Client: What is the target, and where does the binder sit?

Consultant: It is a DUF971 domain-containing protein from Paraburkholderia, possibly just one domain of it. The binder, a nanobody, sits along a strand near the N-terminus and a second strand with its following loop.

Client: The target sequence is MNPPEEVTLNSAAGILTLRWSATRTISLRGAVLRAACPCAACRQVRLSGRTVDVPQDVTLLDVQPVGRYGLQLAFADGHRRGIYPWSYLEGLGA

The starting nanobody is QVKLEESGGGSVQAGGSLRLSCAASGHIYRILSMGWFRQVPGKEREGVARIESRSGSTWYADSVRDRFTISQDNAKNTVYLQMNSLKLEDTAIYYCTLKYERPGGGLQLVLVWGQGTQVTVSS

Structure prediction before any mutation:
């Protein structure tokens, strides 16, 4: 999947916006992204039948590109291990 | 609106050198970092090098450490990748990335990708 044309993080609101076209745009809040973190530790929590314990209103602080593959996200609770493919991010906004 | 223009790709014999350039243009409040990634057909994408604009701190993939050097010209919003001692396995599409700040409803972090430039290393 190709990268969006634009990826924006509103730092004050902690809202990640991904735009592939004028009609194909999603926005995701930090808590949603944190709860869905696909890193190994978070996947293991979910595989064990538990939910990832996320601080209320956790803020997304920073984003880093992983080539053209996706994003690495850094959260206010210190969690920064997740790498989110574009298709995974798009699915979270559906 | 912000665009990345990549140049310097091409063909070279193994052991040779190439220098890639990537210039950012458009309405940019502040560049935070620039970097390079590469894609080899049939392999996963690999980060190559990154430089933080303010501190000058650099990062390199182990596969290119001591052979590639990233540098910047902040006055021109440009990043360079000097590639020395090139190997066959360095053949890839190299593309630039930019993280910058933009005003608008508060401060926004924006990521932009270049279209890529081909580097081909032959024996």
């Amino acid at each position: 999947m190709n990268p969006p044309e634009e990826v924006t993080l509103n730092s004050a609101a902690g809202i990640l916006t991904l735009r592939w076209s004028a009609t194909r745009t999603i926005s995701l809040r930090g808590a949603v992204l944190r709860a869905a973190c696909p890193c190994a530790a978070c996947r293991q929590v979910r595989l064990s039948g538990r939910t990832v314990d996320v601080p209320q209103d956790v803020t997304l602080l920073d984003v880093q590109p992983v080539g053209r593959y996706g994003l690495q996200l850094a959260f206010a609770d210190g969690h920064r291990r997740g790498i989110y493919p574009w298709s995974y991010l798009e699915g979270l906004g559906a | 609106q912000v665009k990345l223009e990549e140049s310097g790709g091409g063909s070279v014999q193994a052991g040779g050198s190439l220098r890639l350039s990537c210039a950012a243009s458009g309405h940019i409040y502040r560049i935070l970092s620039m970097g390079w990634f590469r894609q080899v057909p049939g392999k996963e994408r690999e980060g190559v090098a990154r430089i933080e604009s303010r501190s000058g701190s650099t990062w390199y993939a182990d596969s290119v450490r001591d052979r590639f050097t990233i540098s910047q010209d902040n006055a021109k919003n440009t990043v360079y990748l000097q590639m020395n001692s090139l190997k066959l396995e360095d053949t890839a599409i190299y593309y630039c990335t930019l993280k910058y700040e933009r005003p608008g409803g508060g401060l926004q972090l924006v990521l932009v990708w270049g279209q890529g430039t081909q580097v081909t290393v032959s024996s």

Numbering is sequential along each chain, with no antibody scheme. What do the answers rest on?

Consultant: Every structure, and every verdict on whether binding rises, falls or holds, is computed rather than measured. Each trial builds on the best design so far and is compared with it.

Client: Take the binder's CDR3. What about R to Q at position 102, L to F at position 107 and L to W at position 109?

Consultant: Predicted affinity is much lower. Originally, R102 forms a salt bridge with target E6, while L107 and L109 make backbone hydrogen bonds to target S11 and L9. The variant cannot be placed reliably, so lost charge and added bulk are both suspects.

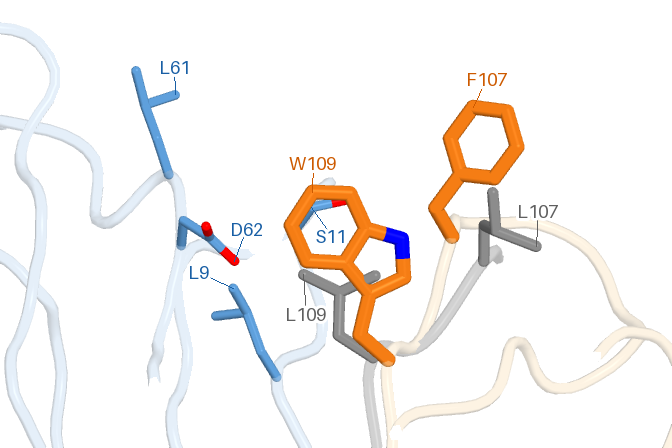
L to W at position 109 and L to F at position 107 near target L9 and S11, with old side chains gray, new ones orange and target residues blue. Here and below, any dashes link polar atoms that lie close in one sampled model; the text follows the consensus of the predictions, so the two can differ.

Client: And R to Q at position 50 in CDR2, with K to V at position 99 and G to L at position 105 in CDR3?

Consultant: This is far inferior by the score, with no dependable model of the complex. Before, R50 grazes target Q64, G105's backbone bonds to target N10, and K99 pairs with target D62 and bonds to the V63 backbone. Valine can replace neither K99 interaction, a plausible cause that this trial doesn't isolate.

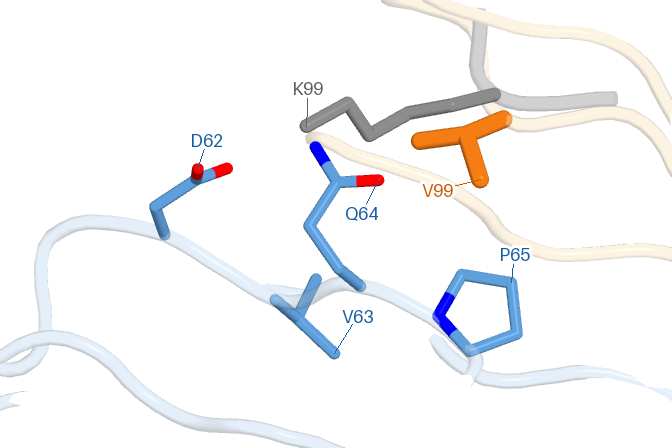
K to V at position 99 beside target D62, V63 and Q64.

Client: What does V to W at position 110 in CDR3 do?

Consultant: It is expected to hurt. The valine rests against target E6, whereas the tryptophan variant has no trustworthy placement. A large ring may fit poorly here.

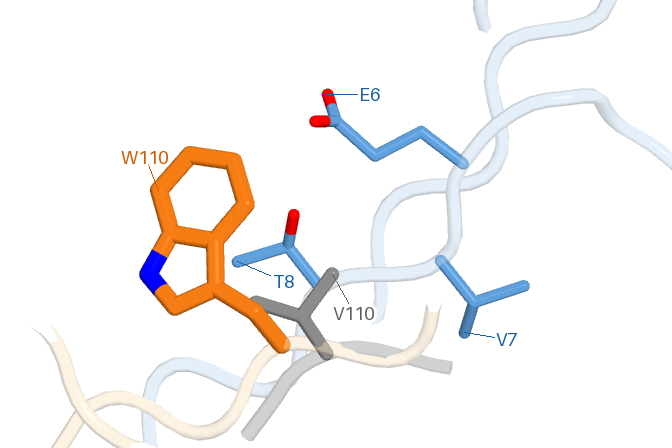
V to W at position 110 beside target E6, V7 and T8.

Client: And L to W at position 109 alone?

Consultant: Predicted affinity is far lower. Leucine nestles against target L9 while their backbones pair; with tryptophan, the binding arrangement becomes uncertain. The space probably cannot take that bulk, which could suffice to explain the first trial.

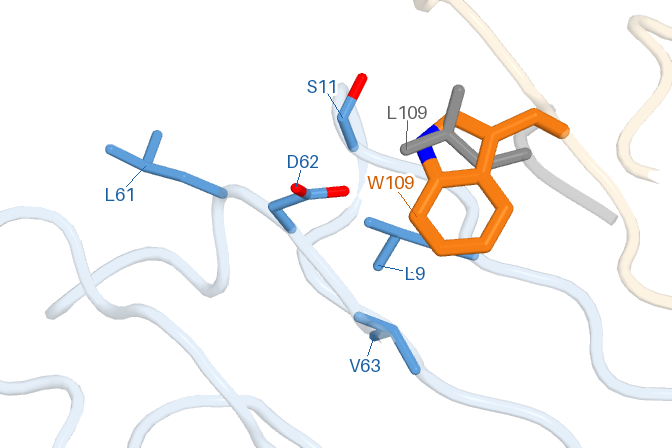
L to W at position 109 near target L9, L61 and V63.

Client: How about Q to E at position 108 in CDR3?

Consultant: That is superior by the score and is carried forward. Both side chains lie against target T8 and N10, polar neighbors that suit either. Binder V112 gains contact with target E6, but the contacts don't show why the charge is favored.

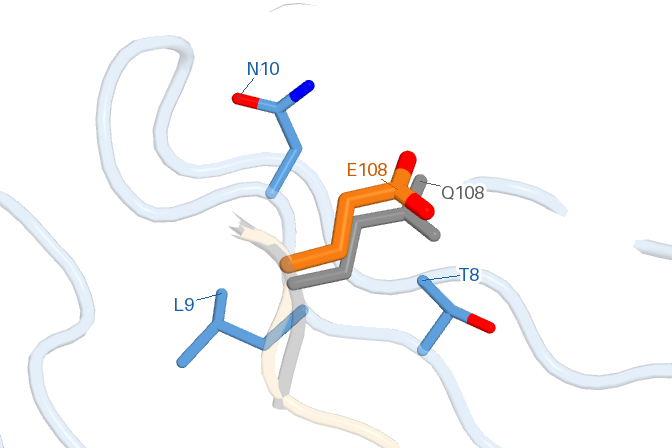
Q to E at position 108 beside target T8 and N10.

Client: What about L to I at position 109?

Consultant: Predicted affinity is about the same, so leucine stays. Isoleucine keeps both the backbone pairing and the side-chain contact with target L9, as befits a hydrophobic residue of equal size.

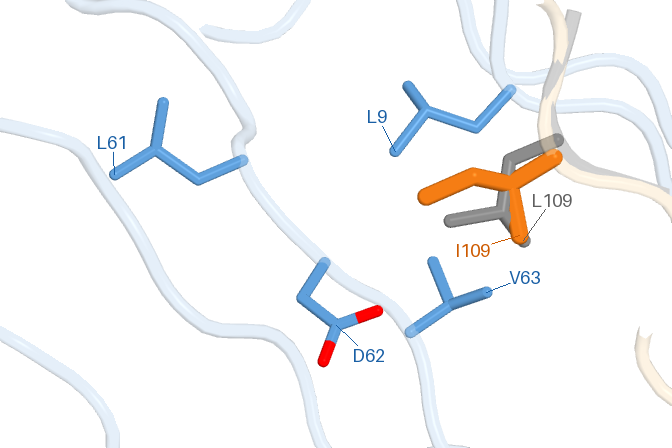
L to I at position 109 near target L9, L61 and V63.

Client: And E to L at position 101 in CDR3?

Consultant: The substitution is expected to hurt. Neither residue touches the target consistently, so contacts offer no explanation. An effect on the loop's shape is possible.

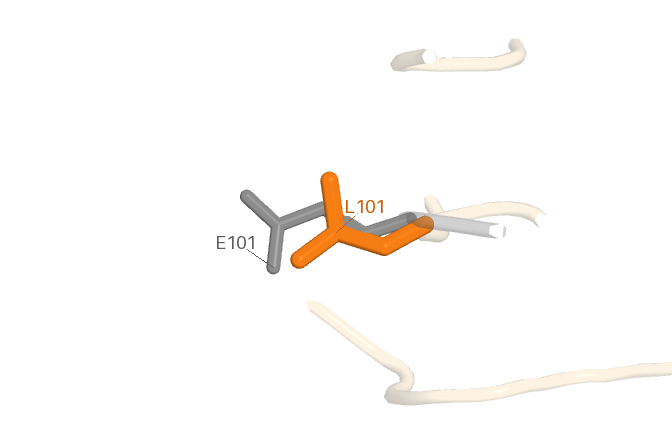
E to L at position 101, with no target residue close enough to draw.

Client: Suppose we combine E to S at position 108, L to I at position 109 and V to L at position 110.

Consultant: The result is inferior by the score. The short serine gives up target T8 and only brushes L9 and N10. Position 110 shifts from target E6 to T8, and binder V112 loses E6 too. I109 holds its contacts and was neutral alone, so its neighbors are the likelier causes.

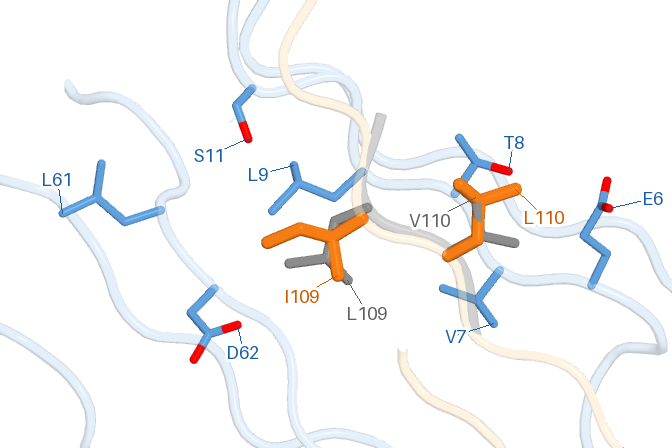
L to I at position 109 and V to L at position 110 along target E6 to L9.

Client: Within CDR3, what of R to D at position 102, G to L at position 104 and L to M at position 109?

Consultant: Predicted affinity is much lower. The salt bridge to target E6 disappears, and aspartate brings a like charge, making it my main suspect. Position 104 stays clear of the target, and M109 keeps leucine's contacts with L9. Binder E108 gains a hydrogen bond to target N10, while R50 leaves target Q64.

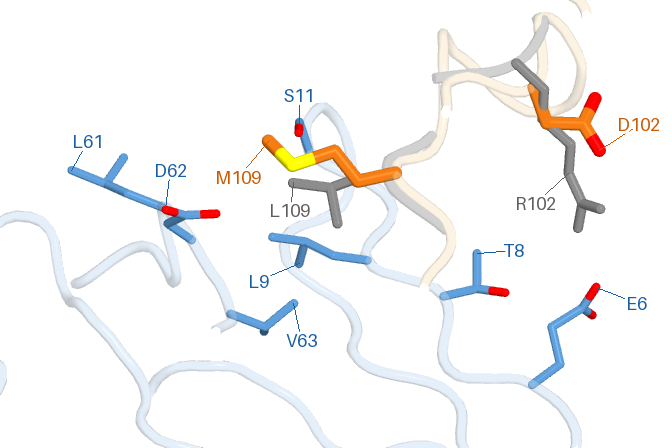
L to M at position 109 and R to D at position 102 with target E6 and L9.

Client: And R to P at position 50 and R to S at position 54, both in CDR2, plus L to I at position 109?

Consultant: Together they are expected to help, and all are kept. Position 50 loses target Q64, position 54 makes no lasting contact either way, and I109 still pairs with L9. The framework resettles: binder R45 trades target P3 for Y69, Y95 meets R68, and W113 meets P65. Since I109 alone was neutral, CDR2 may be responsible, though the contacts don't say how.

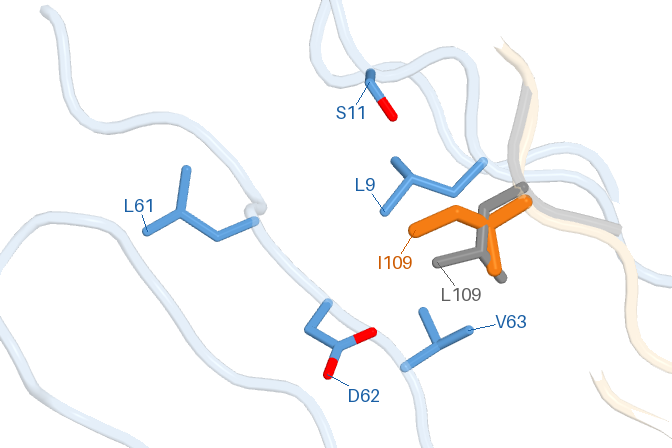
L to I at position 109 near target L9, L61 and V63.

Client: What about Y to L at position 29 in CDR1, S to A at position 57 in CDR2 and L to I at position 111 in CDR3?

Consultant: The score is essentially level, so none is kept. Positions 29 and 57 stay off the interface. Like leucine, I111 bonds to the target V7 backbone and touches V63 and P65, but it loses the side-chain contact with V7. Binder W113 also loses its hydrogen bond to target G67.

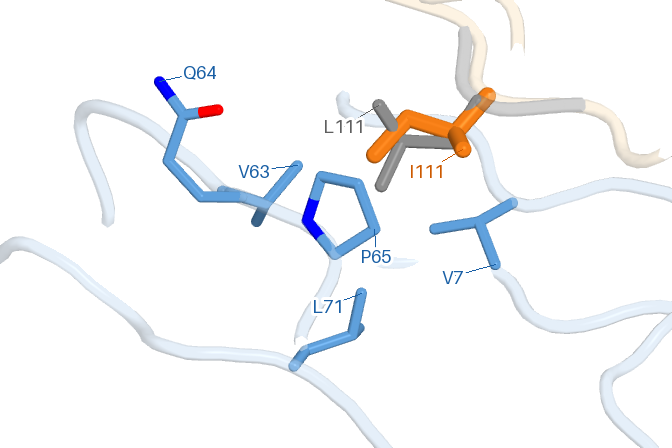
L to I at position 111 among target V7, V63 and P65.

Client: And in CDR3, Y to F at position 100, E to Q at position 108 and L to I at position 111?

Consultant: Predicted affinity hardly moves, and the best design so far stands. Position 100 has no regular target partner in either form, and position 108 keeps target T8. I111 retains its backbone pairing, exchanging side-chain contact with V7 for Q64. Glutamate at 108 therefore seems dispensable in this combination.

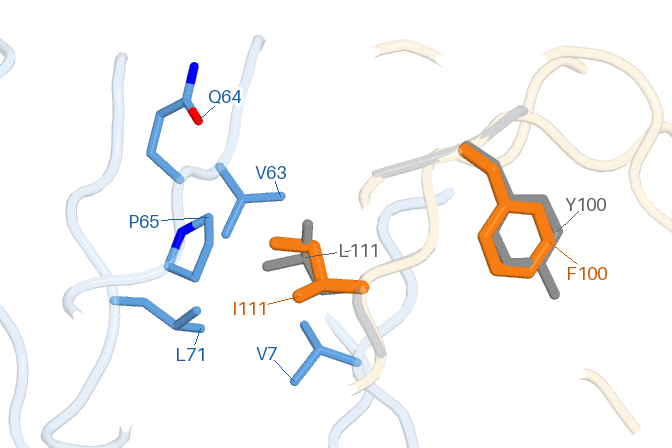
L to I at position 111 and Y to F at position 100 with target V7, V63 and P65.

Client: How does V to M at position 110 fare?

Consultant: It is inferior by the score. Methionine keeps target E6 and adds T8, so more contact need not mean a better design. Valine's branching favors an extended strand, which may explain why larger residues here have all accompanied losses.

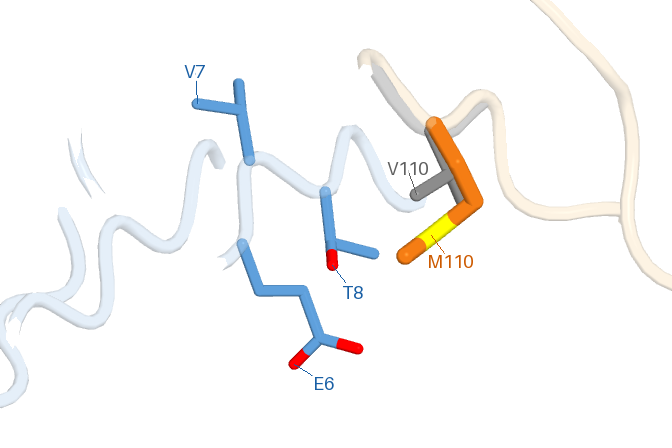
V to M at position 110 beside target E6 and T8.

Client: What about K to Y at position 99, R to Y at position 102 and I to L at position 109?

Consultant: They are expected to hurt badly, and no reliable complex emerges. Leucine has already been accommodated against target L9, so suspicion falls on the tyrosines, which remove the positive partners of target D62 and E6.

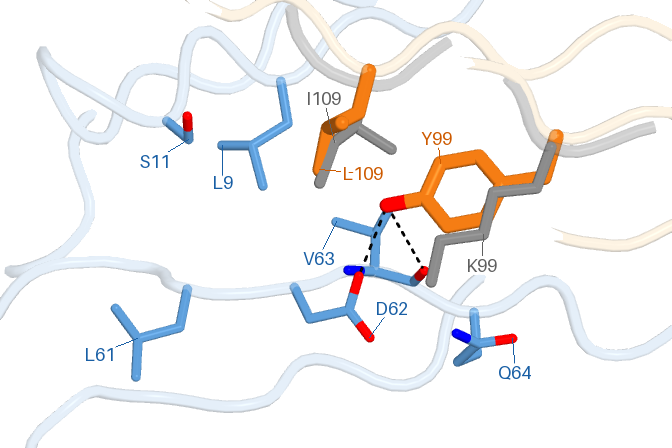
I to L at position 109 and K to Y at position 99 near target L9, D62 and V63.

Client: And P to R at position 50, G to E at position 104 and L to I at position 111?

Consultant: Predicted affinity is higher, and all are carried forward. R50 regains target Q64, E104 skims N10 as glycine did, and I111 keeps V63, P65 and the backbone bond to V7. In the framework, binder Q39 bonds to target N2, R45 returns to P3 and E46 meets R68, while F37 and Y95 lose contacts. No substitution can be credited alone.

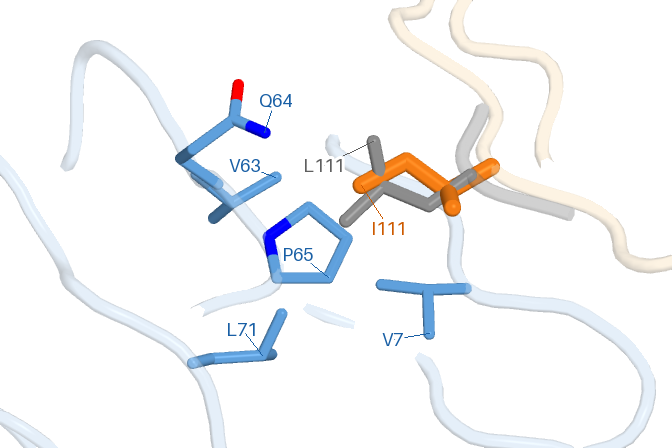
L to I at position 111 among target V7, V63 and P65.

Client: Suppose we try R to Y at position 102, E to Y at position 104 and E to Y at position 108.

Consultant: That is inferior by the score. Y108 keeps target T8 and N10 and adds a hydrogen bond to N10, but Y104 loses its faint N10 contact and Y102 forfeits the E6 salt bridge. The missing bridge is a likely cost, as every trial replacing R102 has lost ground.

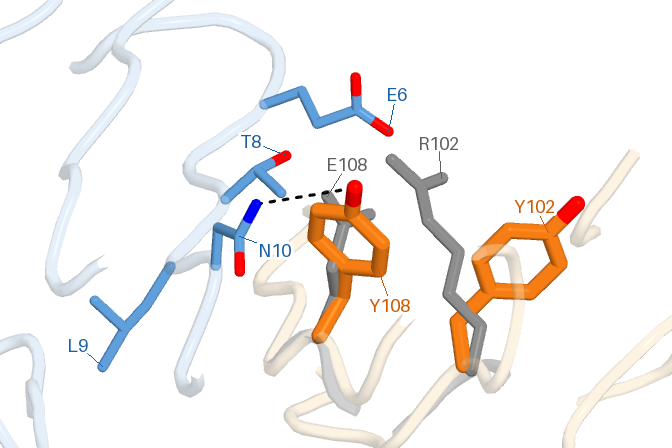
E to Y at position 108 and R to Y at position 102 with target E6, T8 and N10.

Client: And G to E at position 105?

Consultant: Predicted affinity is about unchanged, so glycine stays. Glycine just reaches target N10 and A12, and glutamate only N10. Such marginal contact probably leaves little to gain or lose.

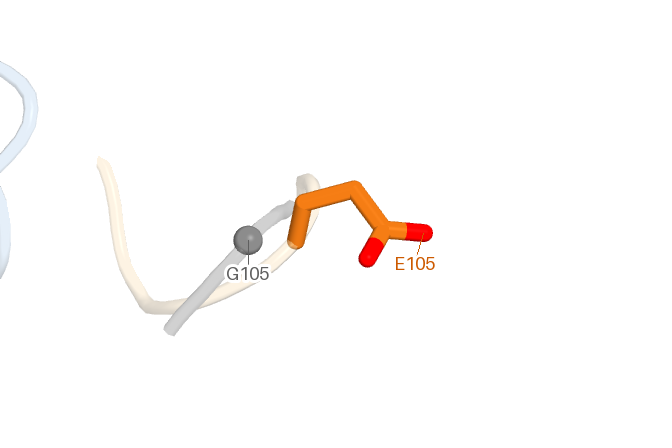
G to E at position 105, with no target residue close enough to draw.

Client: Which design is best overall?

Consultant: It is this one: QVKLEESGGGSVQAGGSLRLSCAASGHIYRILSMGWFRQVPGKEREGVARIESSSGSTWYADSVRDRFTISQDNAKNTVYLQMNSLKLEDTAIYYCTLKYERPEGGLEIVIVWGQGTQVTVSS

It is far superior to the start by the score, with a confidently predicted interface. It carries R to S at position 54, G to E at position 104, Q to E at position 108, L to I at position 109 and L to I at position 111.

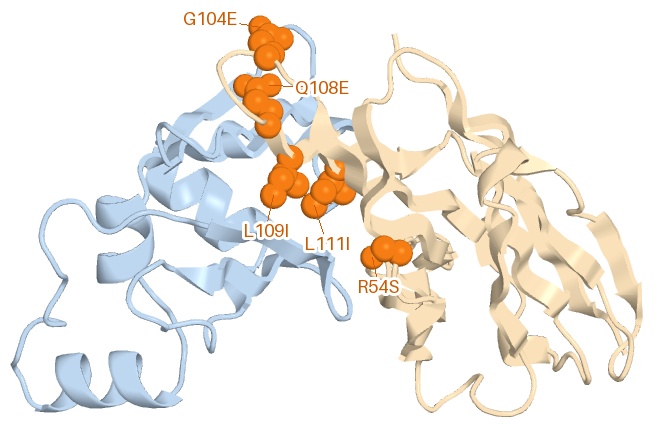
The whole final complex, with the target pale blue, the binder pale orange and side chains that differ from the start as orange spheres.

Client: So what does this target want from a binder?

Consultant: The predictions favor a CDR3 strand whose positions 107, 109 and 111 pair backbones with target S11, L9 and V7. They favor leucine or isoleucine at 109 and 111, compact valine at 110, and glutamate or glutamine at 108, beside target T8. Binder K99 and R102 supply positive partners for target D62 and E6, though they were only replaced alongside other substitutions. Framework W113, never varied, covers target P3, V7, P65 and W86. The predictions argue against tryptophan at 109, larger residues at 110, leucine at 101 and giving up either salt bridge.